The target is a PEP-CTERM sorting domain-containing protein from Planctomycetota.

Target sequence: MALTPFAAAEVDLAWTGMGPYEEGFWSYDDGVSWDSPDRGTGLYGLLGLSVFNGGEYEGYCYEIEAPVSEAPVPYSILSIDDYNAELQARFSFVANLYDTWYEEAKIAAPEVRNAIGAALALLTNELMEENYDFIPGTWLVEDVQLQSSTTMGAVQFSGMTAEVEFFYGEMLLGLDFGTQEQMDGLVMYVSEEGFQAFVGYVPAPSALALLGLSGLASRRRRNA

Starting minibinder sequence: MKFKEFFTKFFKFKYKLGILVEMYEEKKDISDDNKEEQREQLKKSFKDFKEEYKKFREKYFKKS

Modelled complex:
Amino acid sequence: MALTPFAAAEVDLAWTGMGPYEEGFWSYDDGVSWDSPDRGTGLYGLLGLSVFNGGEYEGYCYEIEAPVSEAPVPYSILSIDDYNAELQARFSFVANLYDTWYEEAKIAAPEVRNAIGAALALLTNELMEENYDFIPGTWLVEDVQLQSSTTMGAVQFSGMTAEVEFFYGEMLLGLDFGTQEQMDGLVMYVSEEGFQAFVGYVPAPSALALLGLSGLASRRRRNA
Amino acid sequence: MKFKEFFTKFFKFKYKLGILVEMYEEKKDISDDNKEEQREQLKKSFKDFKEEYKKFREKYFKKS
């Protein structure tokens, strides 16, 4: 195997708020405890797009038991090439999901965009954290779809609106493995200090945004 | 599209999906020689469900 360049950039990130989101409750213990939403620094399941450094970085957190930090803390930016086959398969599903829904959560009609963001957060968490019982090299779409429940398993959520449940179902039924092109630019942000990891895109530099490359046909609305 | 009308009819598919997921999750913890065969039958049922839902959805969204 050829050595890949390190993608081990580090960045100090402070959680500064949310993009599209909904509130909910979660359980860490197979539905036994629901009244402890802030076992870290978080108050509730704020389920949606997390925003860091005033909007310079963003993504969907997936370590729901861990807190976020409002003070800057170091994060490593990790490429999928640095992970084992299981994590690469999980990330592949996330990349395919985001190809359809990541921008939609930001540009959809106001009546539904928060539900789309919440559903994305839920399914990102399921894809990254669920205890799938796959044998390495035998991942099938249907196995992932059938094991990605928010109402069963160790981590569960409640308080979802019908709209969130609808979009979660649409996302779930549309799951597929991602292509290499879909995975390009998608990275994991990981804290060694125990704060929530998240999946997001590498931010476009201002010069690349000015050249219009980061604005290709995208139907997004951004105010930083 | 009218979300109210769609959701009124959607509940049947949500319920079916929930049943399939629950049955599949019950097989997750079984250490039985026929576990794989049982799961394959559930996946076949799930594929049929996906096709049925696709046809239902096409009535309301008319997109690809």

All structures and binding effects described here are computed predictions, and none has been measured.

The first mutant has tyrosine in place of Glu25 and arginine in place of Lys28, both on the binder's first helix. Glu25 only grazes the target's Leu146 and Gln147, while Lys28 forms a salt bridge with target Glu130, hydrogen-bonds to the Asn131 backbone and rests on Asp133. Predicted binding is greatly improved, and this mutant becomes the parent. Tyr25 hydrogen-bonds to the Gln147 backbone and lies against Gln147, Met152 and Gly153. Arg28 keeps the Asn131 and Asp133 contacts but trades Glu130 for a hydrogen bond to Gln147. The ring plausibly fills an underused surface, though the edits share the credit.

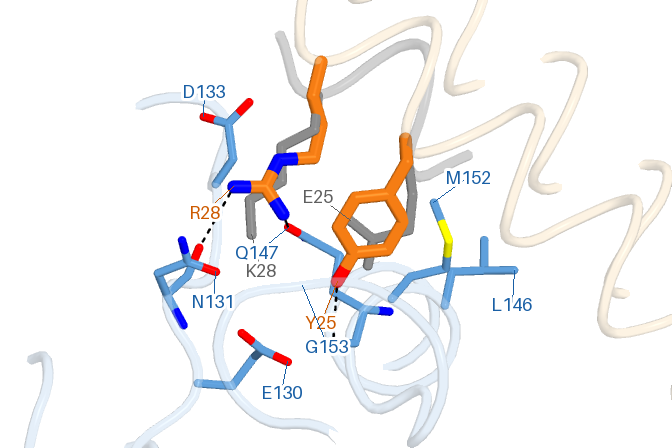
Tyrosine in place of Glu25 and arginine in place of Lys28 near target Asn131, Gln147 and Met152, with old side chains gray, new ones orange and target residues blue. In every panel, a dashed line is a polar contact in that particular model; the text follows the consensus of the predictions, so the two can differ.

Next comes aspartate in place of Lys14, a first-helix residue that forms a salt bridge with the target's Glu165. Predicted binding is essentially unchanged, so the parent stays. Asp14 puts like charges close together with no apparent cost, which suggests that this salt bridge contributes little.

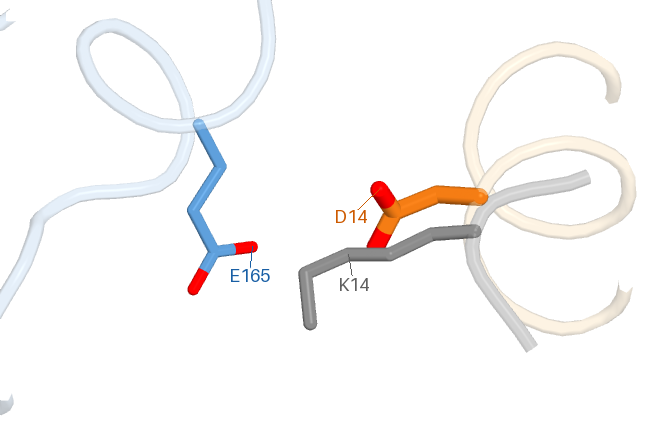
Aspartate in place of Lys14, beside target Glu165.

Another mutant combines tyrosine in place of Phe11, which touches the target's Ala162, with proline in place of Lys14, the partner of Glu165. The modelled interface deteriorates. Neither new residue holds a steady contact. Since the salt bridge seemed dispensable, likelier causes are proline disrupting the helix or the added hydroxyl suiting Ala162 poorly.

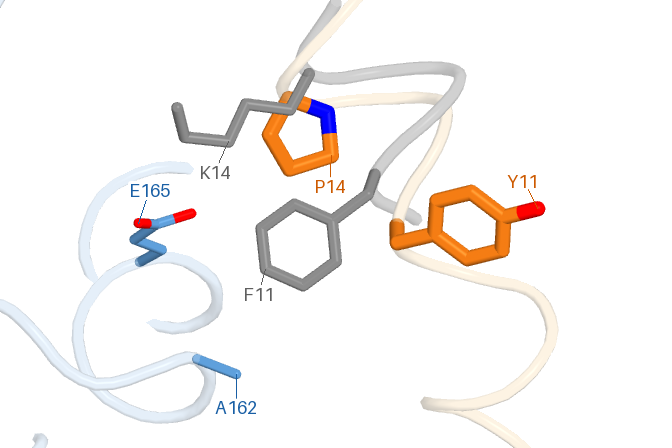
Tyrosine in place of Phe11 and proline in place of Lys14, with target Ala162 and Glu165.

On the binder's second helix, tyrosine goes in place of Lys50, which pairs with the target's Glu142, hydrogen-bonds to Gln145 and leans on Leu173. This edit is predicted to weaken binding sharply. Tyr50 keeps only the Leu173 contact, and although binder Lys47 now pairs with Glu142, that does not compensate. The site seems to need a slender, positive side chain, and may also struggle to accommodate a ring.

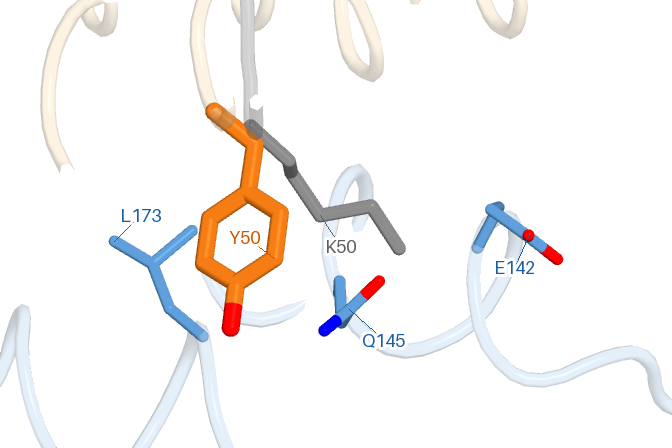
Tyrosine in place of Lys50, among target Glu142, Gln145 and Leu173.

Threonine in place of Arg28 is paired with lysine in place of Arg39, on the second helix. Arg28 reaches the target's Asn131, Asp133 and Gln147, and Arg39 forms a salt bridge with Asp133. Predicted binding is reduced. Lys39 preserves the salt bridge, but Thr28 has no steady partner, and binder Lys43 loses packing against Glu142 and Asp143. Threonine is probably too short, although the lysine may contribute to the loss.

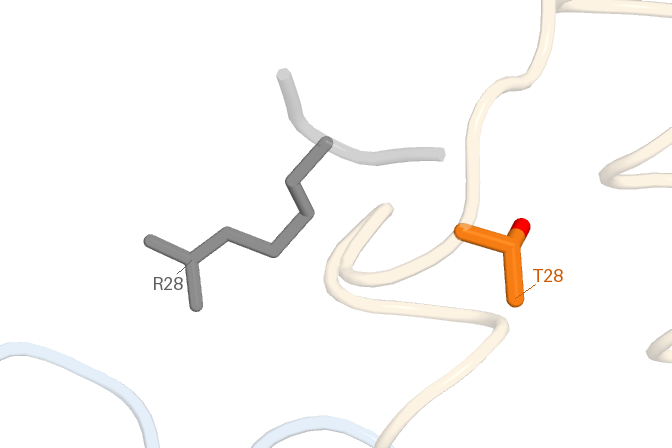
Threonine in place of Arg28, with the old binder laid onto the new pose and no target residue near enough to draw.

Isoleucine in place of Glu36 alters a second-helix residue with no steady target contact. The modelled interface is about as good as before, and the parent is retained. Ile36 finds no partner either, so the chemistry here probably matters little.

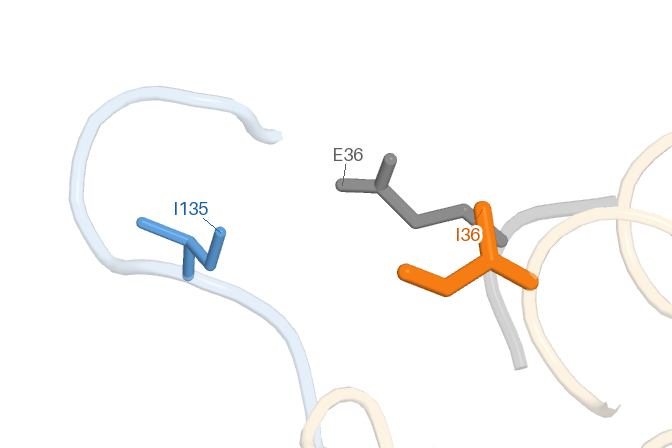
Isoleucine in place of Glu36, with target Ile135.

The next mutant carries tyrosine in place of Val21 and arginine in place of Lys43. From the first helix, Val21 touches the target's Leu146 and Met152; from the second, Lys43 lies against Glu142 and pairs with Asp143. Predicted binding stays about level, and neither edit is kept. Tyr21 retains Leu146 and exchanges Met152 for Ser149 and Leu172, while Arg43 keeps the salt bridge and reaches Leu140. The gains and losses may simply balance.

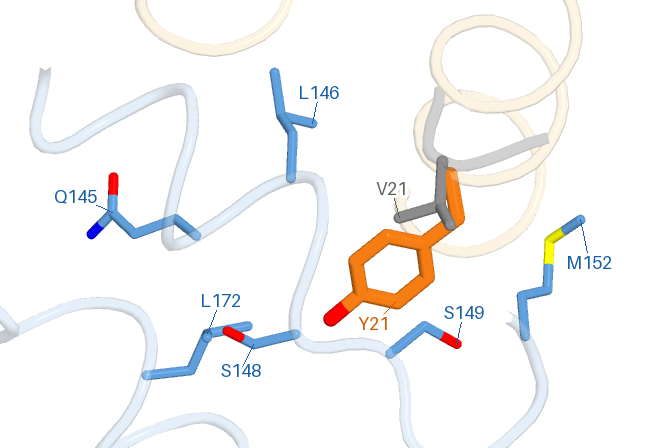
Tyrosine in place of Val21, near target Leu146, Ser149, Met152 and Leu172.

Lysine in place of Arg28, which contacts the target's Asn131, Asp133 and Gln147, now accompanies methionine in place of the unengaged Glu36. There is no appreciable change in predicted binding, and the parent stands. Lys28 reaches the same partners, and Met36 stays unengaged. Either long, positive side chain seems to serve at position 28, which points to Tyr25 as the main source of the first mutant's gain.

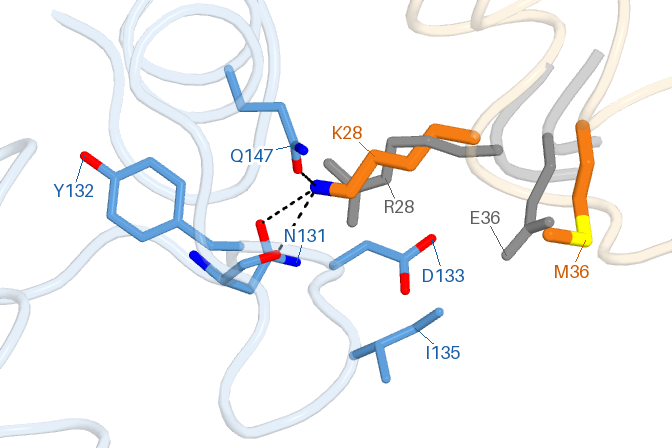
Lysine in place of Arg28 and methionine in place of Glu36, with target Asn131, Asp133, Ile135 and Gln147.

Two second-helix edits follow: glutamate in place of Lys47, which rests on the target's Glu142, and alanine in place of Tyr53, which hydrogen-bonds to Glu170 and lies against it and Leu173. The modelled interface deteriorates severely. The binder cannot be placed with confidence, so its new contacts are unknown. Repulsion from Glu142 and removal of the ring are both plausible causes.

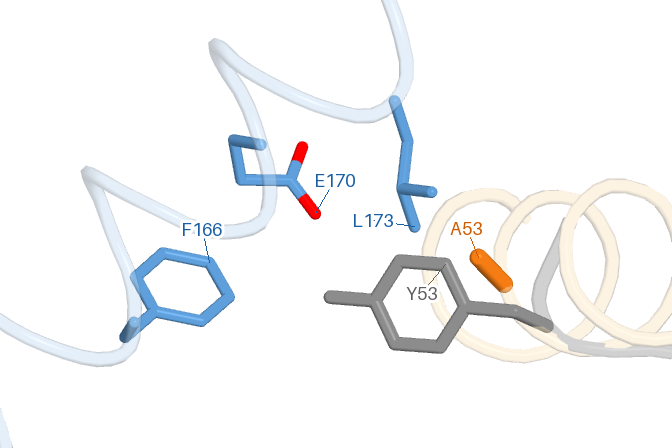
Alanine in place of Tyr53, with the mutant laid onto the parent's pose near target Phe166, Glu170 and Leu173.

Arginine in place of Lys47 is tried alone, where the lysine touches the target's Glu142 without forming a salt bridge. The edit is predicted to strengthen binding, and this mutant becomes the parent. Arg47 keeps the packing and adds the salt bridge, probably because its longer reach and broad guanidinium group meet the carboxylate more easily.

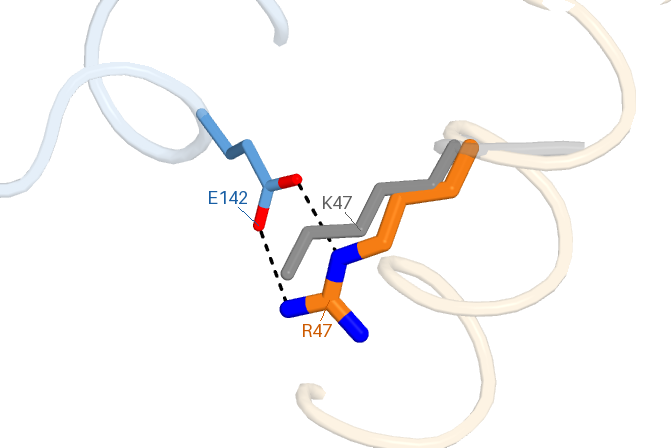
Arginine in place of Lys47, beside target Glu142.

Glutamine in place of Tyr25 comes with lysine in place of Arg57, on the second helix. Tyr25 covers the target's Gln147, Met152 and Gly153, and Arg57 both rests on and pairs with Glu170. Predicted binding falls. Gln25 touches only Met152, losing the backbone hydrogen bond, and Lys57 keeps the salt bridge without the packing. Both cover less of the target, so either could be responsible.

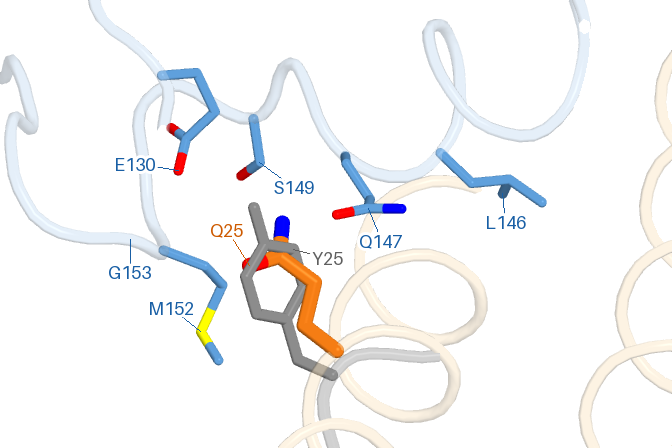
Glutamine in place of Tyr25, near target Gln147, Met152 and Gly153.

The following mutant has tyrosine in place of Arg39 and leucine in place of Phe46. Arg39 binds both the side chain and backbone of target Asp133, while Phe46, on the same helix, sits against Glu142, Gln145, Leu146 and Leu173. The pair is predicted to weaken binding. Tyr39 leaves Asp133 for Leu146, Leu46 falls short of Leu173, and binder Tyr24 loses its hydrogen bond to Asp143. Lost charge pairing and a smaller hydrophobic side chain may both count.

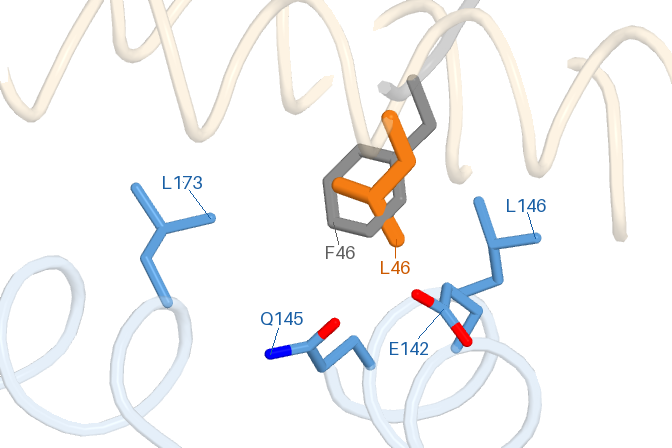
Leucine in place of Phe46, among target Glu142, Gln145, Leu146 and Leu173.

Valine in place of Arg39 and alanine in place of Lys50 alter the residues that pair with the target's Asp133 and Glu142, respectively. Predicted binding is reduced. Neither short side chain keeps a steady contact, and binder Lys35 also loses its salt bridge to Asp133. This acidic surface appears to favor positive charges with reach, though the two effects cannot be separated.

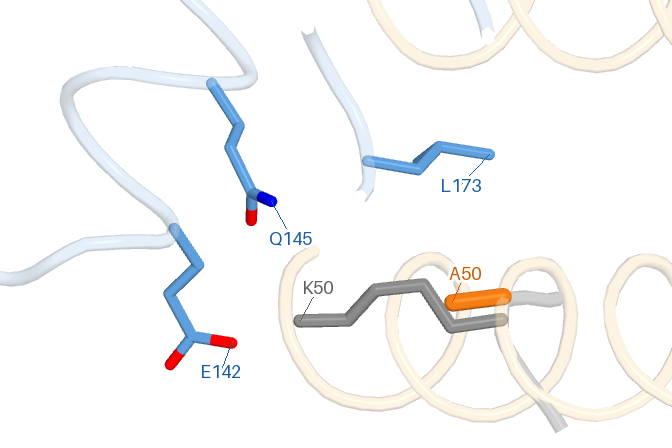
Alanine in place of Lys50, with target Glu142, Gln145 and Leu173.

Leucine goes in place of Phe6, which meets the target's Phe166 from the first helix, and in place of Lys35, a second-helix partner of Asp133. The modelled interface deteriorates. Leu6 still touches Phe166, whereas Leu35 has no steady contact. The missing salt bridge could explain this, as could the loss of ring-to-ring packing.

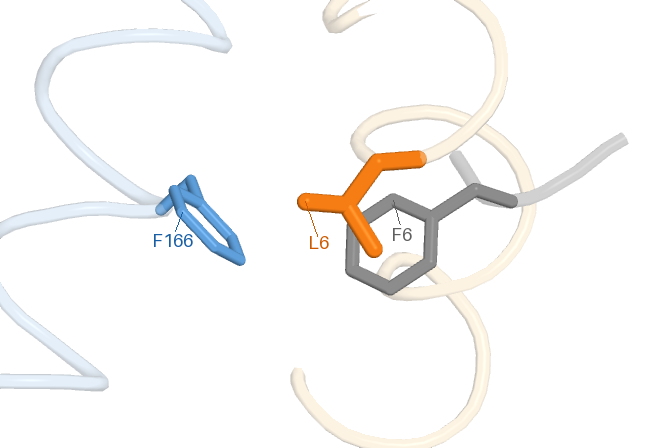
Leucine in place of Phe6, beside target Phe166.

Methionine in place of Tyr25 is combined with valine in place of Arg28. Both original residues hydrogen-bond to the target's Gln147, with Tyr25 also covering Met152 and Gly153, and Arg28 reaching Asn131 and Asp133. These edits are predicted to weaken binding. Met25 retains only Met152, and Val28 has no steady partner. This echoes Gln25 and Thr28, suggesting again that the ring and the long, positive side chain are useful.

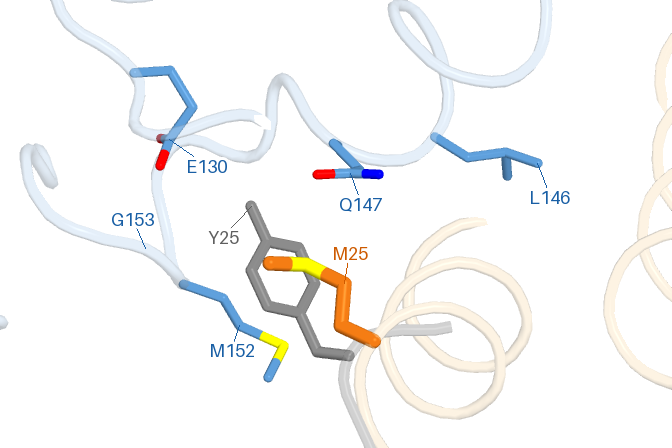
Methionine in place of Tyr25, near target Gln147, Met152 and Gly153.

Glutamine in place of Val21, which touches the target's Leu146 and Met152, is joined by arginine in place of Lys43, which rests on Glu142 and pairs with Asp143. Predicted binding is improved, and both edits are kept. Gln21 hydrogen-bonds to the Gln145 backbone and lies against Leu146 and Ser149, while Arg43 keeps Asp143 and shifts onto Leu140. Arg43 brought no net gain alongside Tyr21, so the new hydrogen bond is an attractive explanation, but the parents differ and neither edit is tested alone.

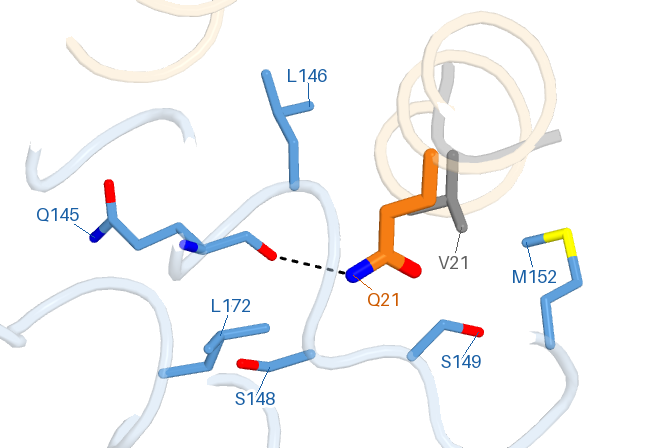
Glutamine in place of Val21, near target Gln145, Leu146, Ser149 and Met152.

This mutant is the best overall, carrying Gln21, Tyr25, Arg28, Arg43 and Arg47. Its interface is modelled with confidence, and its predicted binding is far better than that of the starting design.

Final sequence: MKFKEFFTKFFKFKYKLGILQEMYYEKRDISDDNKEEQREQLRKSFRDFKEEYKKFREKYFKKS

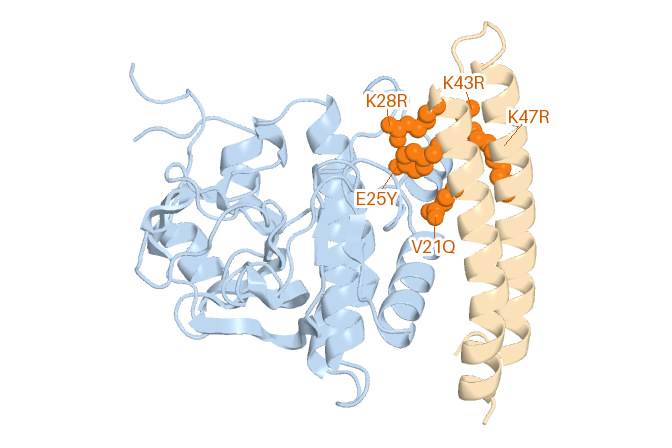
The final complex, with the target pale blue, the binder pale orange and side chains that differ from the start as orange spheres.

The predictions favor a binder that meets this target's acidic residues with long, positive side chains: arginine at 47 and lysine at 50 for Glu142, and lysine or arginine at 28 near Asn131, Asp133 and Gln147. Evidence is less direct for basic residues at 35 and 39 facing Asp133, at 43 facing Asp143 and at 57 facing Glu170.

They also favor tyrosine at 25 over target Gln147, Met152 and Gly153, and probably glutamine at 21 for the Gln145 backbone. The binder's Phe46 and Tyr53 around target Leu173, and its first-helix phenylalanines around Ala162 and Phe166, look worth keeping, although none is changed alone. Position 36 and the charge at 14 appear flexible. The clearest edit to avoid is tyrosine at 50. Combined edits also argue against short side chains at 28, 39 and 50, smaller replacements for the aromatic rings, an acid at 47 and proline within the first helix.